The binder covers a largely helical face of dihydroneopterin aldolase from Rhodospirillales, where two helices and the loop between them present nonpolar side chains bordered by charged ones. All structures and binding outcomes described here come from computation, not measurement.

Target: MRIMDQKIILQRMVVDCQIGIHPHEKAGPQAITVDVTLGLSASLAAQNDDILTTVDYDQVWNGVHELVKARPYNLQETLCAAIAELCLALDNVDQVWVRTGKPDIYPDCESISYQLHALADAAAGS

Starting antibody Fv: VH: EVKLVESGGGLVKPGGSLKLSCAASGFTSIIIEMSWVRQTADKRLEWVASIDLAGITDYSGSVKGRFTISRDIARNILYLQMSSLRSEDTAMYYCARLSVYDPDDAHWGQGTLVTVSS VL: DVVVTQTPLSLPVSLGDQASISCRSSEVHLDIDGDSVLEWYLQKPGQSPKLLIYKASNRFPGVPDRFSGSGSGTDFTLKISRVEAEDLGVYYCFDNYYSSPKFGGGTKLEIK

In silico complex, binder last:
């Protein structure tokens, strides 16, 4: 077997976030969805069933909750960028796809979402 | 063990510039926000600036336009570029993680002394 | 700009006494969950400040239960039920609001 691609997916986290520019959005938090896909480094391989050889996705979950509690946001783009930086700061994560969604904006839309795809920068000094 | 270590303090003349650094190590979670806090000789504490993972920066009115906070997320290094220094900027400068939502939160460094004097 | 006023500036005590320190903020600041952002710090001589209380009333892990915080809105109090020698130093309240946090002026807790 040859593994060509490895990902960890945190699917559809529901979190309360104060986000948006409209007066009713600035009045308090709303439930939003967060989807994160971590693209793992090509050289990463789990060895001996050892958690030290994989990515600690608890840090992603905890960090997303901390980010949404830390401050209000105006734009989904800003929150998505912060979540991407959180994920790319993990060892062995080379890229990330982040999507946030507001499910309660329009009665005939399931959600209004923003999604980005980000790559790790070459490390400073490499 | 969690450590925040400041460096780059020293003596500088009014109108001069100085760049402070803070190295963070031993944290088990990704640091969401970092801050600089200063303490003057009379023991008053003043928050100076903060930066978060989104790159959003906030400054106290006393330093806005003269100081620039930045960070290297990959290396866990926080910077404070200070320009147009005044005697009022003389203080011990602390690097701090002021968030209380993570078990590693609420950590301060030992401080680095900045003296602005002719 | 928020103004954070702390009283008294100096608090002489005997060991074993109860101590009470007041903090008043000019604005009501709450986090996204509706909790107060008011914190209390202790700075002992030669040390950096250490967090005691967050969200007005929660003790930070490792802080003895003789420390208690109370208050809401704009008025907050830190109490020490029985002062010990290790409690001496300067106490600060801290309005940890996003974008514009502010410290109180400090209260020196010292032996009579």
């Amino acid at each position: 077997m040859r593994i060509m691609d490895q990902k960890i997916i945190l699917q559809r986290m529901v979190v309360d976030c104060q986000i948006g520019i409209h007066p009713h959005e600035k009045a308090g938090p709303q439930a939003i969805t967060v989807d994160v896909t971590l693209g793992l480094s090509a050289s990463l391989a789990a060895q001996n069933d050892d958690i030290l050889t994989t990515v600690d996705y608890d840090q992603v979950w905890n960090g997303v909750h901390e980010l949404v509690k830390a401050r209000p946001y105006n734009l989904q783009e800003t929150l998505c960028a912060a979540i991407a930086e959180l994920c790319l700061a993990l060892d062995n994560v080379d890229q990330v796809w982040v999507r946030t969604g507001k499910p309660d904006i329009y009665p005939d839309c399931e959600s209004i979402s923003y999604q980005l795809h980000a790559l790790a920068d070459a490390a400073a000094g490499s | 063990e969690v450590k925040l270590v400041e460096s780059g303090g020293g003596l500088v003349k009014p109108g001069g510039s100085l760049k402070l650094s803070c190295a963070a190590s031993g944290f088990t979670s990704i640091i969401i926000e970092m801050s600089w806090v200063r303490q003057t000789a009379d023991k008053r504490l003043e928050w100076v600036a903060s930066i978060d993972l989104a790159g959003i920066t906030d400054y106290s009115g006393s330093v806005k336009g003269r100081f620039t906070i930045s960070r290297d997320i990959a290396r866990n290094i926080l910077y404070l570029q200070m320009s147009s220094l005044r005697s009022e900027d003389t203080a011990m400068y602390y690097c701090a993680r002021l968030s209380v939502y993570d078990p590693d939160d609420a950590h301060w460094g030992q401080g680095t002394l900045v003296t602005v004097s002719s | 700009d928020v103004v954070v006023t702390q009283t008294p500036l100096s608090l002489p005590v005997s060991l074993g006494d109860q101590a009470s320190i007041s903090c008043r903020s000019s604005e009501v600041h709450l986090d996204i969950d509706g909790d107060s952002v008011l914190e209390w710090y202790l700075q002992k001589p030669g040390q950096s400040p250490k967090l005691l209380i967050y969200k007005a009333s929660n003790r930070f892990p490792g802080v003895p239960d003789r420390f208690s915080g109370s208050g809401s809105g704009t008025d907050f109090t830190l109490k020490i039920s029985r002062v010990e020698a290790e409690d001496l130093g300067v106490y600060y309240c801290f309005d940890n609001y996003y974008s514009s946090p502010k410290f109180g002026g400090g209260t020196k807790l010292e032996i009579k």

HC and LC mark the binder's heavy and light chains, each numbered sequentially rather than by an antibody scheme. At the start, HC I30, I32 and L53 cover the target's nonpolar patch around L67, A82 and L86. HC D58 forms a salt bridge with target R71, and LC D33 forms one with target K69.

## Variant 1: HC 55 and LC 98

With G to L at HC position 55 and Y to F at LC position 98, the variant ranks about level with the parent sequence, here the starting design. Neither glycine nor leucine at this CDR-H2 position holds a steady contact, although neighboring HC I56 now reaches target T78. In CDR-L3, phenylalanine lies against target R71 and P72 as tyrosine does, so the hydroxyl appears dispensable. Neither edit is kept.

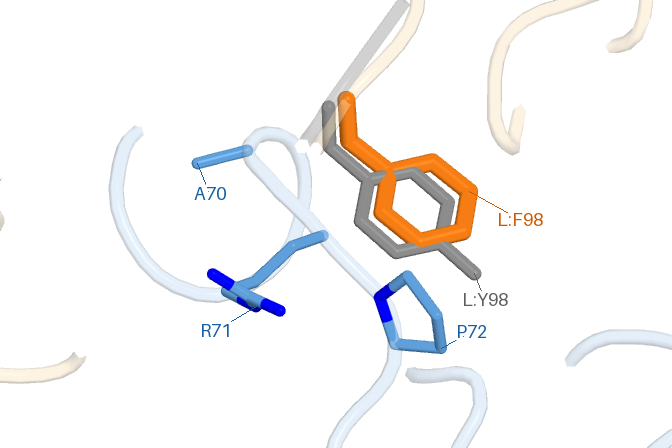
LC Y to F at position 98 beside target R71 and P72, with the old side chain gray, the new one orange and target residues blue. Dashes in these pictures mark polar contacts in a single prediction; the text goes by what most predictions agree on, which may be fewer bonds.

## Variant 2: LC 32 and LC 98

I to Q at LC position 32, together with Y to L at LC position 98, ranks far lower. The parent's LC I32, in CDR-L1, rests against target C17, Q18, P29 and K69, while LC Y98 covers R71 and P72. The variant has no reliable predicted pose to compare. A polar amide or the missing ring could be responsible, and both edits are dropped.

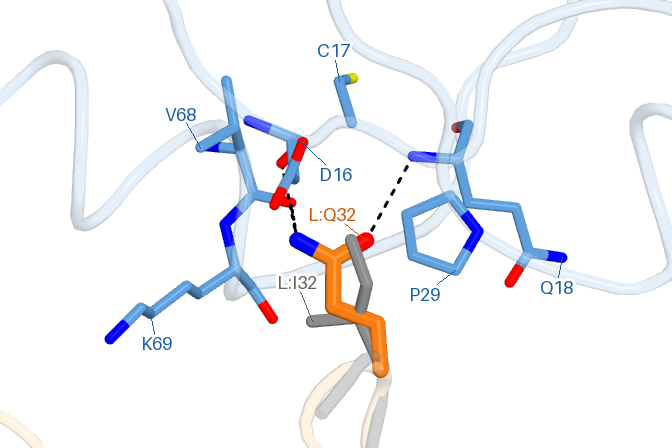
LC I to Q at position 32, with target C17, Q18, P29 and K69.

## Variant 3: HC 105 and LC 98

The edits are D to G at HC position 105 and Y to R at LC position 98, and the variant ranks lower. Glycine removes a CDR-H3 carboxylate near target E66, which ought to ease repulsion, although HC D102 now meets E66. Arginine keeps the contact with target P72 but loses R71. Placing a positive charge beside R71 is a plausible cost, though it is not tested alone. The parent sequence stands.

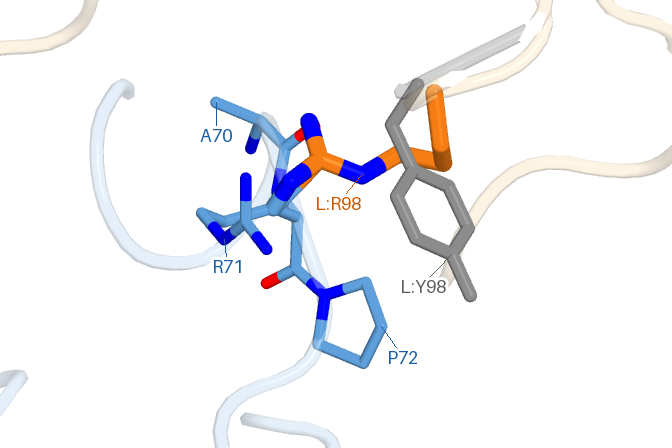
LC Y to R at position 98, near target R71 and P72.

## Variant 4: HC 53 and HC 54

Combining L to W at HC position 53 with A to S at HC position 54 gives a far lower rank. In the parent, these CDR-H2 residues sit on the nonpolar patch, leucine against target L67, A82, E85 and L86, and alanine against A82. The variant cannot be placed with confidence. Tryptophan may be too bulky, or serine too polar, and neither is retained.

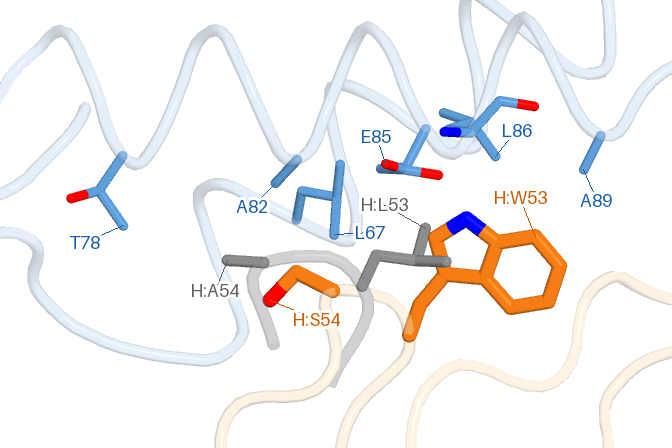
HC L to W at position 53 and A to S at position 54, with target L67, A82, E85 and L86.

## Variant 5: HC 99 and LC 98

S to F at HC position 99, paired with Y to F at LC position 98, ranks higher. HC S99 hydrogen-bonds to target E66, whereas its replacement has no persistent target contact. Further along CDR-H3, however, HC V100 gains target A70 and HC Y101 gains H65. LC F98 still covers R71 and P72. Since that edit also appears in the level first variant, HC F99 is the likelier contributor, perhaps by repositioning its loop. Both edits enter the parent sequence.

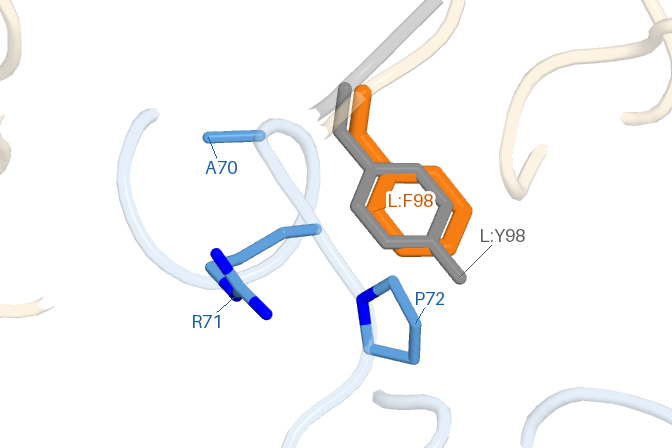
LC Y to F at position 98, alongside target A70, R71 and P72.

## Variant 6: HC 105 and LC 33

This variant carries D to Y at HC position 105 and D to K at LC position 33, and it ranks far lower. No trustworthy pose emerges. Tyrosine removes the like charge near target E66 but adds bulk, while lysine replaces the salt-bridge partner of target K69 with another positive charge. That reversal is the more obvious suspect. Both edits are discarded.

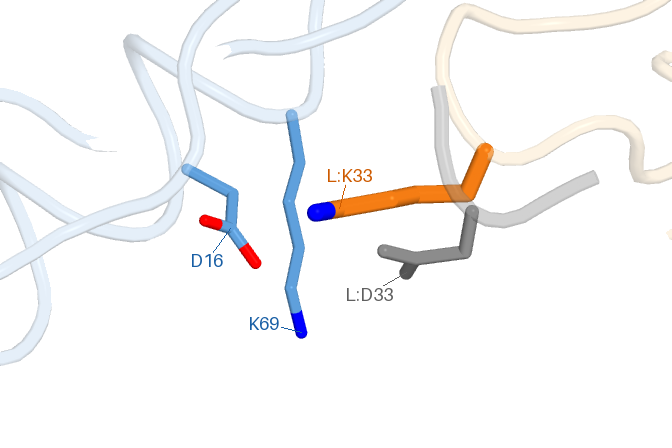
LC D to K at position 33, with target D16 and K69.

## Variant 7: HC 29 and LC 33

With S to V at HC position 29 and D to Y at LC position 33, the rank falls far below the parent's. HC S29, in CDR-H1, only grazes target Q59, whereas LC D33 pairs with K69. The pose is again uncertain. This variant and the last both remove that carboxylate, which suggests the salt bridge matters, although each has another edit. The parent sequence is unchanged.

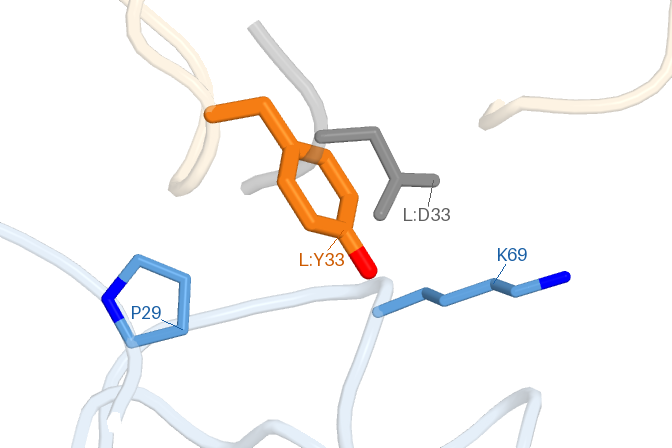
LC D to Y at position 33, with target P29 and K69.

## Variant 8: HC 101 and LC 32

Y to Q at HC position 101 and I to L at LC position 32 together rank lower. The CDR-H3 tyrosine spans target H65, E66 and K69, while glutamine reaches only K69. LC I32 touches just K69 in this parent, and leucine adds R71. Lost ring packing or the leucine's different shape could account for the decline. Neither edit carries forward.

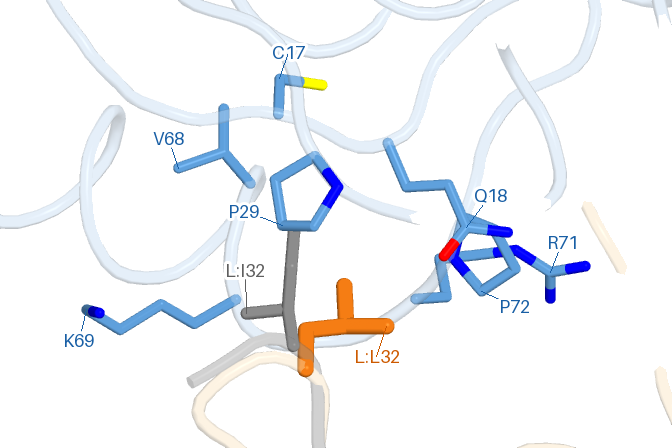
LC I to L at position 32, near target K69 and R71.

## Variant 9: HC 29 and HC 52

Here S to K at HC position 29 accompanies D to I at HC position 52, and the variant ranks higher. Lysine, like serine, only brushes target Q59. In CDR-H2, an aspartate that scarcely meets target R71 gives way to an isoleucine lying against L67 and R71, a sensible match for a leucine and an arginine's aliphatic stem. HC A54 also gains target A81, and backbone hydrogen bonds form from HC I30 to Q59 and HC A54 to E85. The contacts point toward isoleucine without isolating it. Both edits are kept.

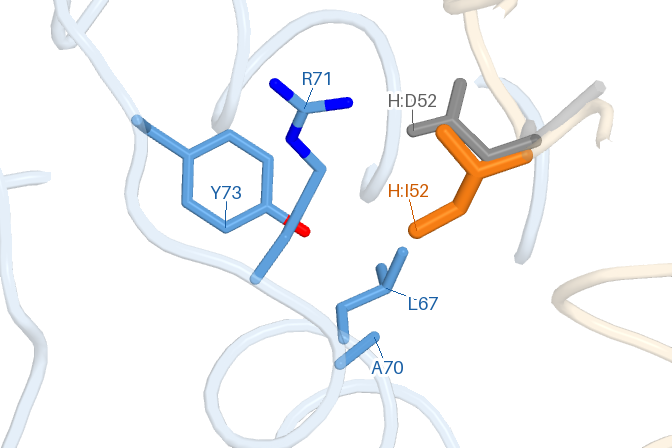
HC D to I at position 52, with target L67, A70, R71 and Y73.

## Variant 10: HC 32 and HC 101

After I to V at HC position 32 and Y to N at HC position 101, the rank is essentially unchanged. In CDR-H1, valine preserves isoleucine's contacts with target E66 and L67. Asparagine retains K69 but gives up H65 and E66, just as glutamine does in variant 8, so losing the ring need not be costly and may not explain that earlier decline. The parent sequence stays.

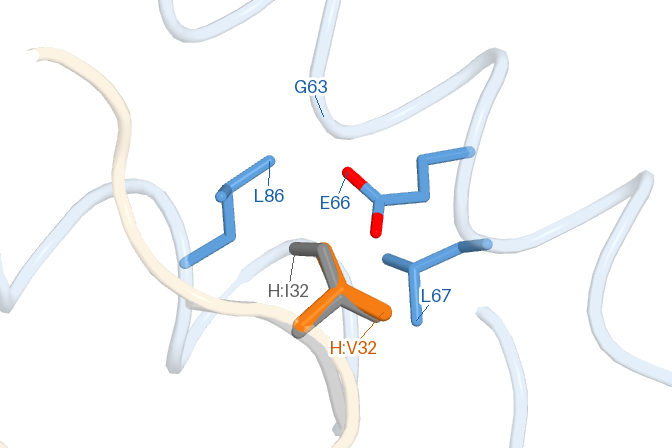
HC I to V at position 32, facing target E66 and L67.

## Variant 11: HC 32 and HC 53

The pairing of I to L at HC position 32 with L to Q at HC position 53 ranks far lower. HC L32 adds target G63 and L86, and both it and HC E33 gain backbone hydrogen bonds to E66. HC Q53 hydrogen-bonds to target E85 and keeps A82, but leaves L67 and L86. HC A54 loses its packing on A81 and A82 and its bond to E85. The new polar contacts probably cannot repay the disrupted CDR-H2 packing. Neither edit is adopted.

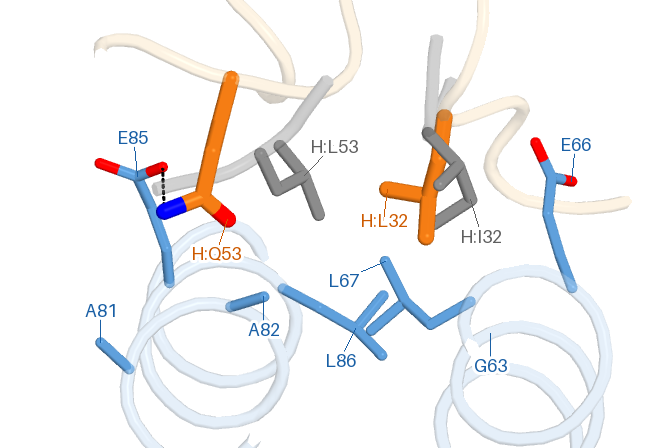
HC I to L at position 32 and L to Q at position 53, with target E66, L67, E85 and L86.

## Variant 12: HC 100 and LC 32

V to P at HC position 100, made with I to Y at LC position 32, ranks lower. Valine lies against target E66, K69 and A70, whereas proline only skims E66, and HC Y101 loses H65. The LC tyrosine keeps K69, adds D16 and P29, and hydrogen-bonds to the D16 backbone. Proline may distort CDR-H3 enough to outweigh those additions. Both edits are set aside.

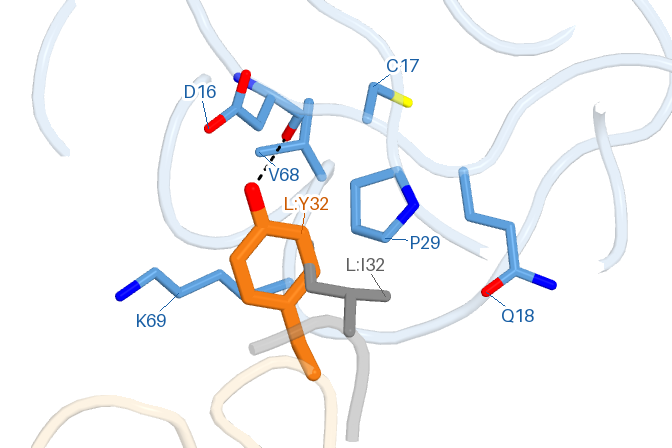
LC I to Y at position 32, with target D16, P29 and K69.

## Variant 13: HC 33 and HC 55

With E to V at HC position 33 and G to L at HC position 55, the variant ranks higher. Glutamate and valine both touch the target only lightly, but the edit removes a negative charge near target E66. Leucine now settles against A81 and E85, where glycine hardly reaches E85. HC I32 gains G63 and L86, while HC I30 loses L90 and HC A54 loses A81 and A82. The same leucine makes no steady contact in variant 1, so any benefit probably depends on the surrounding edits. Both join the parent sequence.

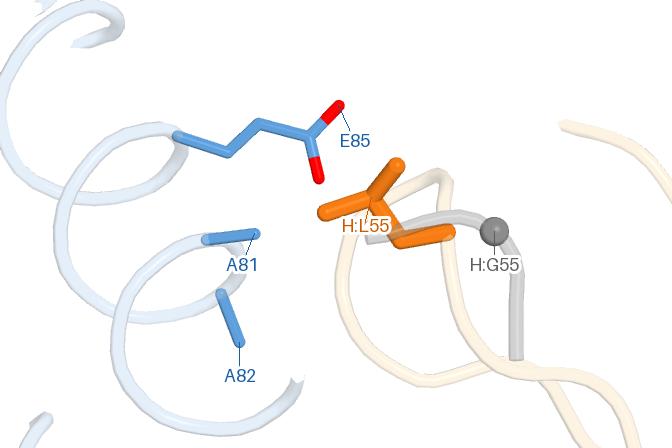
HC G to L at position 55, beside target A81, A82 and E85.

## Variant 14: HC 32 and HC 101

I to F at HC position 32 plus Y to E at HC position 101 ranks far lower. Phenylalanine meets the same target residues as isoleucine, G63, E66, L67 and L86, and HC L53 regains L67. However, HC K29 and I30 lose Q59, and HC I30 also leaves L86, suggesting that the ring displaces CDR-H1. Glutamate keeps only K69 and may be repelled by E66. Neither edit is kept.

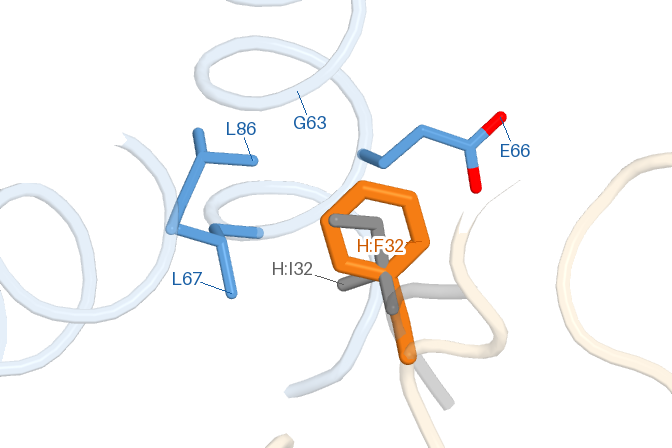
HC I to F at position 32, among target G63, E66, L67 and L86.

## What the target favors

Variant 13 is the best design, ranking far higher than the start with a confidently predicted interface. It carries HC K29, V33, I52, L55 and F99, and LC F98.

Final sequence: VH: EVKLVESGGGLVKPGGSLKLSCAASGFTKIIIVMSWVRQTADKRLEWVASIILALITDYSGSVKGRFTISRDIARNILYLQMSSLRSEDTAMYYCARLFVYDPDDAHWGQGTLVTVSS VL: DVVVTQTPLSLPVSLGDQASISCRSSEVHLDIDGDSVLEWYLQKPGQSPKLLIYKASNRFPGVPDRFSGSGSGTDFTLKISRVEAEDLGVYYCFDNYFSSPKFGGGTKLEIK

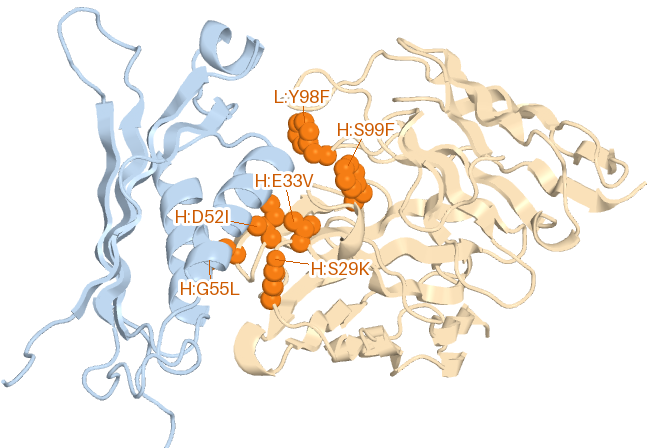
The final complex, with the target pale blue, the binder pale orange and side chains that differ from the start as orange spheres.

The predictions favor medium-sized aliphatic side chains over the target's helices: HC I30 on L86 and A89, HC I32 on L67 and L86, and HC L53 and L55 around A81, A82 and E85. Target R71 suits a mixed surround of HC I52 and I56, an aromatic ring at LC 98 and the carboxylate of HC D58. Target K69 appears to want the acidic LC D33, with HC V100 and LC I32 packed alongside. HC 101 can accept asparagine, at least with valine at HC 32.

Because every edit comes paired, the cautions are inferences. The predictions disfavor large aromatics at HC 32 or 53, a polar residue at HC 53, proline at HC 100, removal of the LC D33 carboxylate, and new like charges beside target E66, K69 or R71. Extra hydrogen bonds do not seem to compensate for lost nonpolar packing.